Client: The target is the co-chaperonin GroES: MAIRFEPLHNMVLIQPQEKQDMSKGGIIIPDAAQEKSQEGLIVAVGPGRLDKDGKREVMSIKVGDKVLFPKFGGVELKSGGIEYIIMPESQIMAKIVG

My starting nanobody, numbered sequentially, is: QVQLVESGGGLVQAGDSLRLSCAASGRTFSIAVMGWFRQAPGKERERVASIDSSDGSTDYADSVKGRFTISRDNAKRTLYLQMNTLKPEDTAVYYCAAFLYDPGVYWGQGTQVTVSS

This is the structural model for those sequences.
Amino acid sequence: MAIRFEPLHNMVLIQPQEKQDMSKGGIIIPDAAQEKSQEGLIVAVGPGRLDKDGKREVMSIKVGDKVLFPKFGGVELKSGGIEYIIMPESQIMAKIVG
Amino acid sequence: QVQLVESGGGLVQAGDSLRLSCAASGRTFSIAVMGWFRQAPGKERERVASIDSSDGSTDYADSVKGRFTISRDNAKRTLYLQMNTLKPEDTAVYYCAAFLYDPGVYWGQGTQVTVSS
């Protein structure tokens, strides 16, 4: 049974993806950093946290962005046979652009 | 299940315009975000533009801002990408994608856009 997921606040939902062997832009990613991090596709994004004035803080991460995130961060969940991870945007280490 | 079919690609000259279409069918009421992605040979697939179903807000990659416009026709269940001032760097296979509330992503088969200098 599929569940409906709408992240709250600054949460993002990630579908983990296989890492590329080569670094972007010629930068070598050390083996230790590869063990601590994972690549993924952002599949859902929360509306942003409310600030002191009741306005939504703008999310930097958008649905469809490819990101680098910590391997053991967030909460794992499964829907439709696919594994996802939910975590705050602040735990995302980088967007992967190319 | 959502099926996506792209059309409108082709061979054009630099400076030309093209309009891509993506017809969506199936369980389209579950779609949270639709977007256009592209993949050039030897490169990663990248987000070009996206549109949120709930509020219609759009987002664009920096490389296409001011040149490309994403839009939807909800009655026809069709997503569009208007591509103006095309450059050789825009040459890629363009994919339509749908991101669902019961999380998941569906992709079209892609349509080739080739921009000659």

Consultant: Every structure and binding outcome here is a computational estimate, and none has been measured.

Client: Should I expect Y101N to boost binding?

Consultant: No, expect a decline. In CDR3, Y101 lies against target R4 and E6 and forms a backbone-to-backbone hydrogen bond with F5. Asparagine only grazes R4 and F5, so the ring probably helps seat the loop. A new backbone hydrogen bond from binder D102 to target S79 does not compensate.

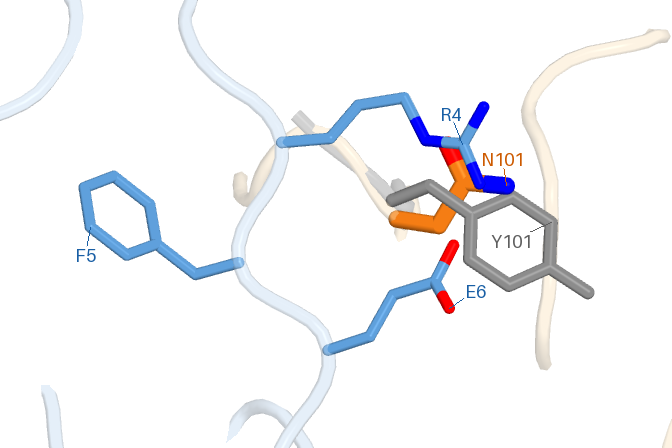
Y101N beside target R4, F5 and E6, with the old side chain gray, the new one orange and target residues blue. Throughout, dashed lines are the polar contacts of just the one model drawn; the text follows the consensus of the predictions, so the two can differ.

Client: Is the F99Q variant worth synthesizing if my goal is tighter predicted binding?

Consultant: No, it is predicted to bind far worse. F99, also in CDR3, covers a hydrophobic patch formed by target L41, V43, V63 and G64. With glutamine, no reliable bound arrangement emerges, plausibly because a polar amide is a poor substitute for that ring.

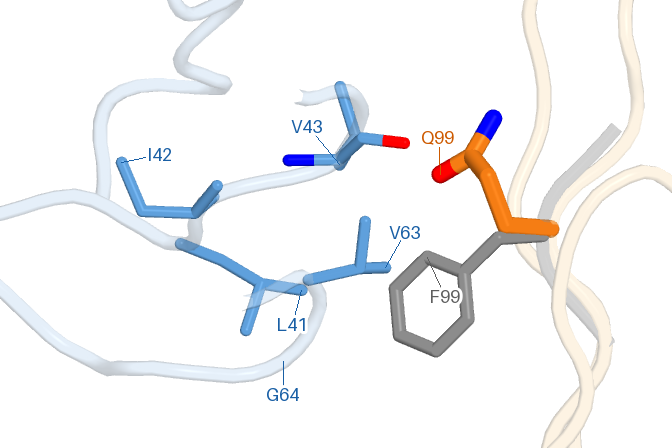
F99Q overlaid on the parent's pose, with target L41, V43, V63 and G64.

Client: Would ordering G104S give me a better binder than I have now?

Consultant: Yes, a better one is predicted, and it becomes the parent. Both glycine and serine merely brush target Y84, but their CDR3 neighbors adjust: P103 and V105 reach target V43, D102 gains a backbone hydrogen bond to target S79, and P103 loses its own to Y84. Serine may help by restricting the loop's shape.

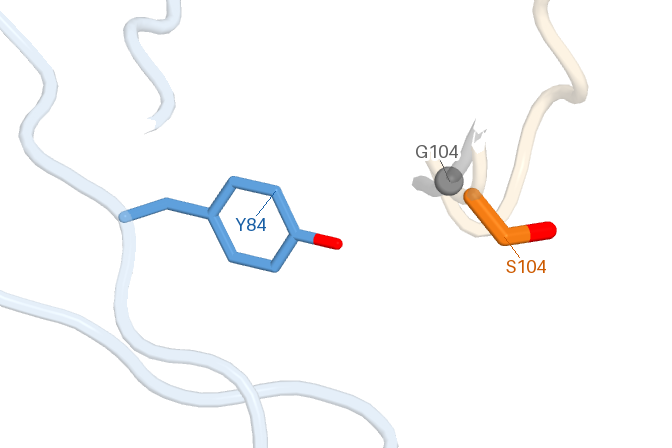
G104S beside target Y84.

Client: Could D59E with F99W cost the binder some of its grip on the target?

Consultant: Yes, the predicted grip loosens sharply, and the placement becomes uncertain. In the parent, D59 of CDR2 rests against target K62. Glutamate keeps the charge but reaches farther, while tryptophan may be too bulky for F99's patch. Either could be responsible.

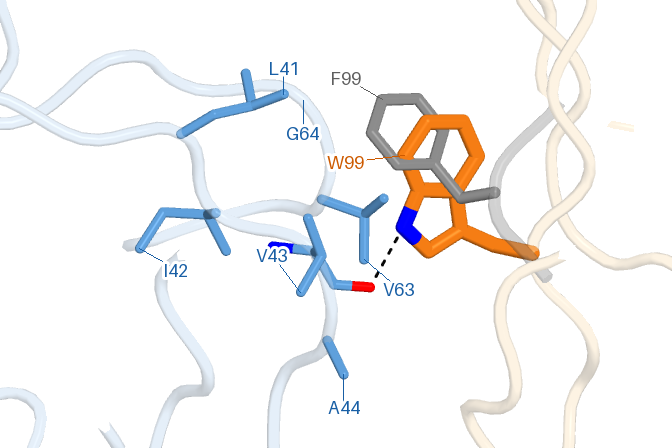
F99W with target L41, V43, V63 and G64.

Client: Consider P103F. Does it raise, lower, or preserve binding?

Consultant: It lowers predicted binding. P103 nestles among target F5, L13, V43 and Y84. Phenylalanine keeps these contacts, adds A44 and restores the backbone hydrogen bond to Y84, but binder D102 loses its bond to target S79. The large ring may displace the loop, though the contacts alone do not settle it.

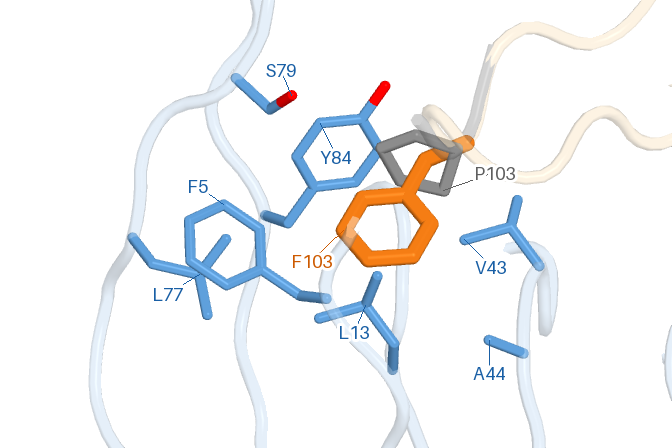
P103F among target F5, L13, V43, A44 and Y84.

Client: Say we engineered D59S and V105T into the binder. Gain, loss, or no real change?

Consultant: A large predicted loss, with no trustworthy complex. Serine removes the negative charge beside target K62, and threonine puts a hydroxyl where V105 meets nonpolar target V43. Both could hurt, and their effects cannot be separated.

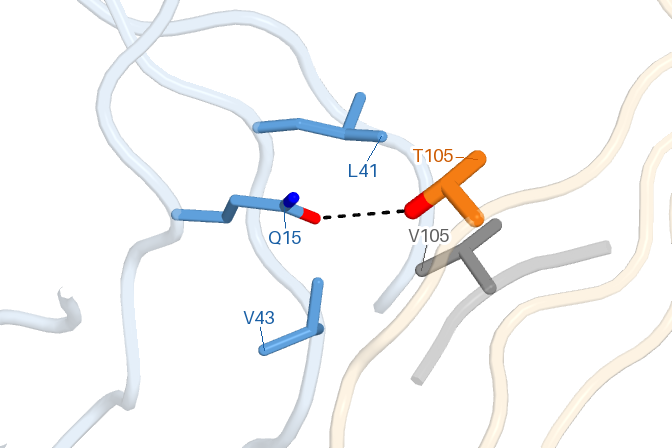
V105T near target Q15, L41 and V43.

Client: Should I expect P103G with S104G to boost binding?

Consultant: No, expect a steep decline, without a well-defined binding position. The starting design docks with G104, so suspicion falls on P103G. It removes the ring touching target F5, L13, V43 and Y84, and consecutive glycines probably leave the loop floppy.

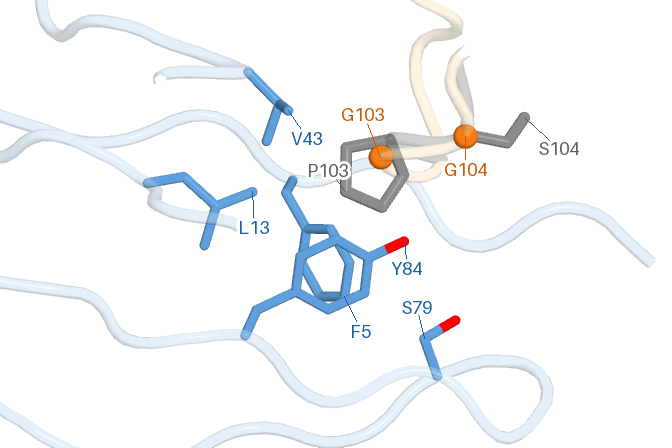
P103G and S104G with target F5, L13, V43 and Y84.

Client: Is Y101L with S104F worth synthesizing for tighter predicted binding?

Consultant: No, it is expected to bind much worse, and its docking is unresolved. Leucine replaces the aromatic ring against target R4, while phenylalanine adds bulk where serine just skims target Y84. Lost contact or crowding could each explain it.

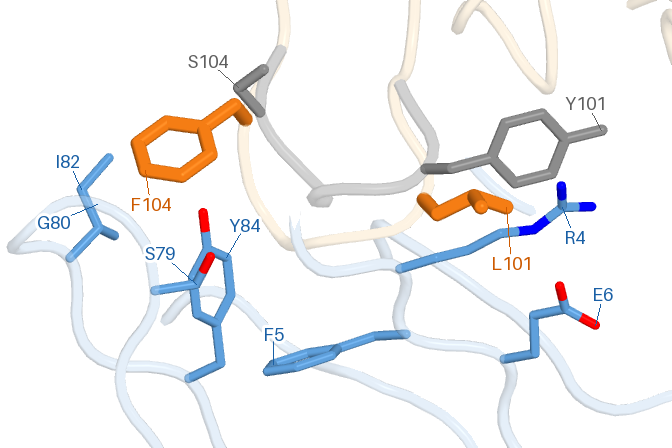
Y101L and S104F overlaid on the parent's pose, near target R4, F5 and Y84.

Client: Would ordering F99V give me a better binder?

Consultant: No, the prediction is a far worse binder with no dependable fit. Valine is hydrophobic but probably too short to span target L41, V43, V63 and G64 as phenylalanine does. Alongside F99Q, this suggests that size and shape matter as well as greasiness.

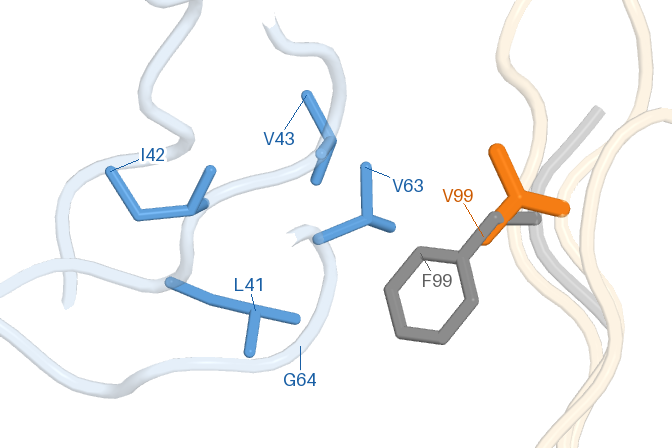
F99V overlaid on the parent's pose, with target L41, V43, V63 and G64.

Client: Could D52F with P103G cost the binder some grip?

Consultant: Yes, the modelled grip weakens greatly, leaving no convincing complex. D52 in CDR2 has no consistent target contact, whereas glycine again strips the side chain from beside target F5 and L13. That makes P103G the likelier cause, although D52F could disturb its own loop.

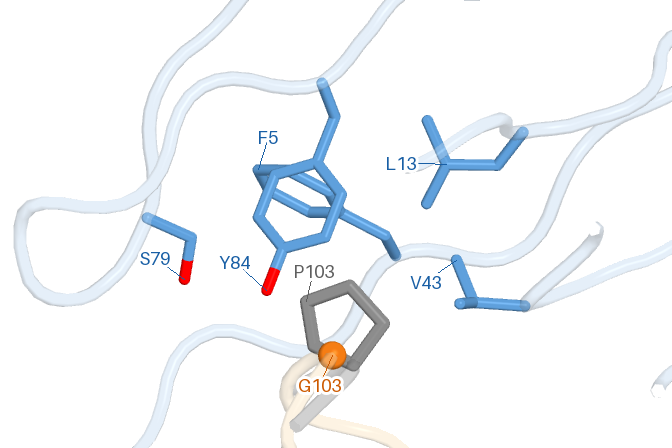
P103G overlaid on the parent's pose, with target F5, L13, V43 and Y84.

Client: Consider D102A with V105I. Does that raise, lower, or preserve binding?

Consultant: It lowers predicted binding drastically, and the orientation is unclear. D102 bonds to target S79 through backbone, which alanine could in principle preserve, and isoleucine is only a little larger than the valine against target V43. The parent's contacts do not explain so large a drop.

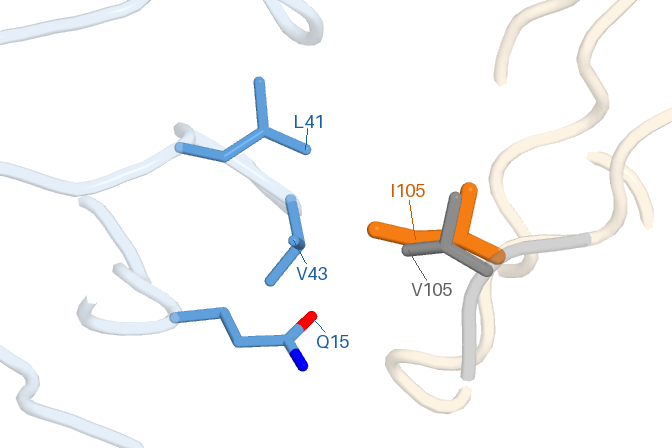
V105I near target Q15, L41 and V43.

Client: Say we engineered in F99Y and P103Q. Gain, loss, or no real change?

Consultant: A heavy loss is predicted, with no credible docking. Tyrosine brings a hydroxyl to the patch around target L41 and V63, and glutamine brings an amide toward target F5 and L13. Burying polar groups without partners is costly, which may apply at either site.

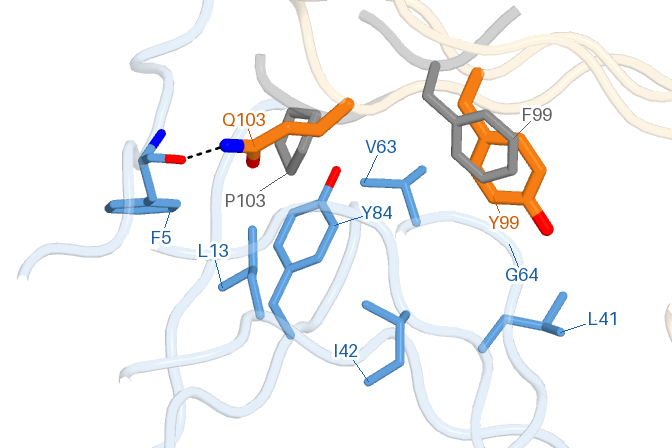
P103Q and F99Y with target F5, L13, L41, V63 and Y84.

Client: Should I expect D59R with Y101W to boost binding?

Consultant: No, expect a major decline and an uncertain placement. Arginine swaps a negative charge for a positive one beside target K62, inviting repulsion. Tryptophan enlarges the ring against target R4 and might strain the backbone bond to F5. Neither is isolated here.

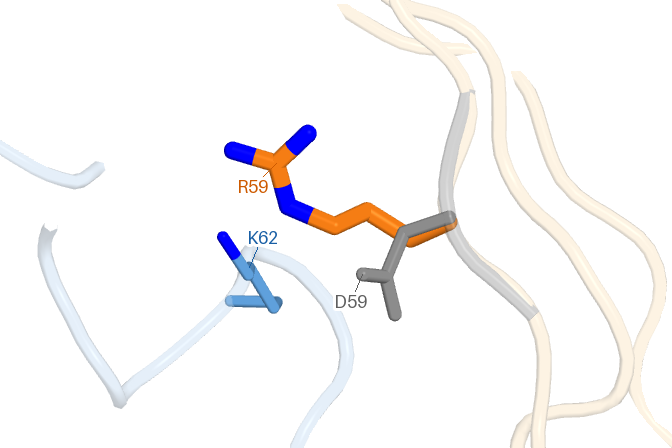
D59R overlaid on the parent's pose, beside target K62.

Client: Is R27K with F99Y worth synthesizing?

Consultant: No, it is predicted to bind far more weakly, with no clear bound arrangement. R27 in CDR1 hardly reaches target A2, and lysine keeps its charge. That points toward tyrosine's hydroxyl on the hydrophobic patch, though F99Y never appears alone.

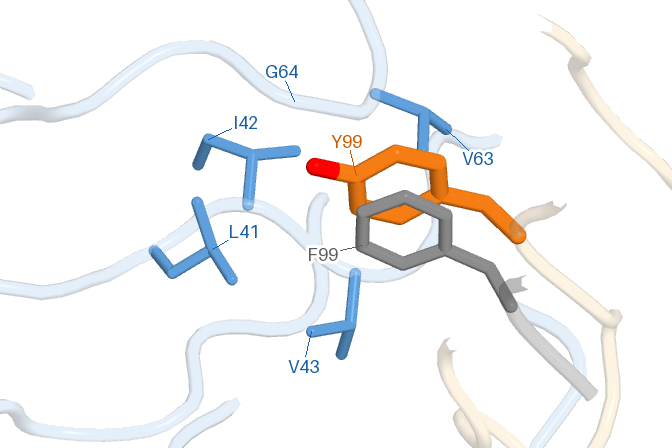
F99Y with target L41, V43, V63 and G64.

Client: Would ordering D102K with P103S give me a better binder?

Consultant: No, a much worse one is predicted, and it finds no reliable position. Lysine reverses the charge of the residue bonded to target S79. Serine offers a small polar group where proline meets target F5, L13, V43 and Y84. Either could unseat the loop.

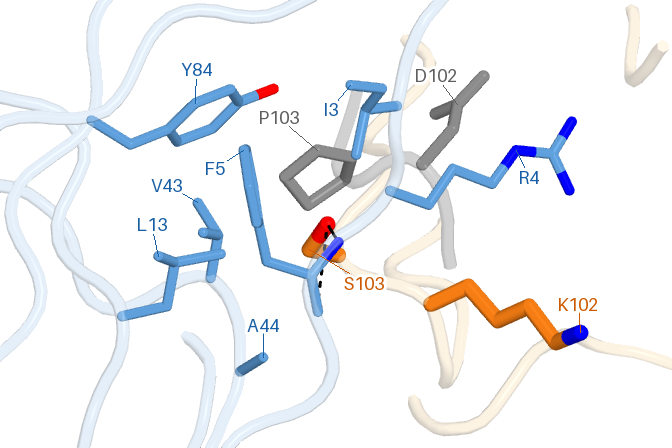
P103S and D102K near target R4, F5, L13, V43 and Y84.

Client: Could P103L with S104T cost the binder some grip?

Consultant: No, the predicted grip tightens, and both changes are kept. Leucine retains proline's contacts with target F5, L13, V43 and Y84 and regains the backbone hydrogen bond to Y84. Unlike with P103F, binder D102 stays bonded to target S79, though V105 leaves target V43. Threonine, like serine, only skirts Y84. Leucine may fit more easily than phenylalanine, but the credit belongs to the pair.

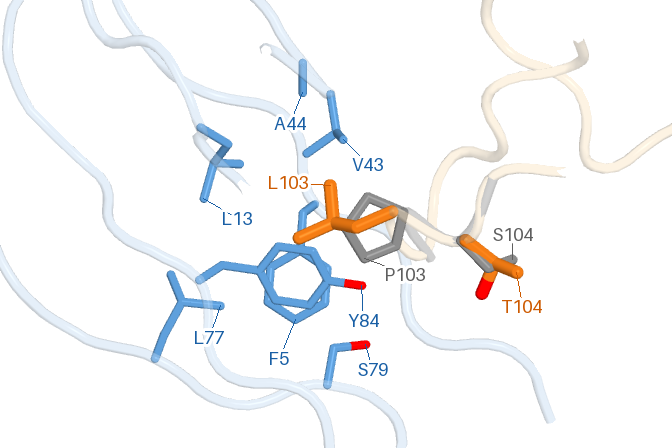
P103L and S104T with target F5, L13, V43, S79 and Y84.

Client: Which design comes out best?

Consultant: That variant, carrying P103L and G104T relative to the start: QVQLVESGGGLVQAGDSLRLSCAASGRTFSIAVMGWFRQAPGKERERVASIDSSDGSTDYADSVKGRFTISRDNAKRTLYLQMNTLKPEDTAVYYCAAFLYDLTVYWGQGTQVTVSS

Its predicted binding is far better than the starting design's, with moderate confidence in the interface.

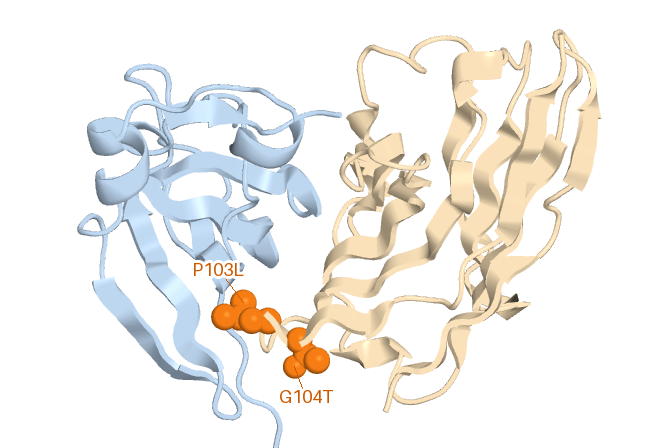
The whole final complex, with the target pale blue, the binder pale orange and side chains differing from the start as orange spheres.

Client: What does this target want from a binder?

Consultant: The predictions favor a CDR3 that covers two neighboring hydrophobic areas. Phenylalanine at binder position 99 suits target L41, V43, V63 and G64, and every replacement tried, alone or paired, fares far worse. At binder 103, they favor a medium-sized nonpolar side chain against target F5, L13, V43 and Y84: leucine or proline. At 104, serine helps and threonine accompanies leucine well, apparently by shaping the loop.

They also favor keeping binder Y101 against target R4, and the backbone hydrogen bonds from binder 101, 102 and 103 to target F5, S79 and Y84, respectively.

Outside CDR3, binder V33 and F37 touch target V63 and G64, while binder E44, R47 and D59 form salt bridges with target K66, D65 and K62, respectively. R47 also sits near the like-charged target K95. Of these binder positions only 59 is varied, always in pairs, so the preference for aspartate is tentative.

The predictions argue against replacing F99, shortening Y101 to asparagine, or putting phenylalanine at 103. Glycine or polar side chains at 103 and positive charge facing target K62 also look unfavorable, though that evidence comes from paired changes.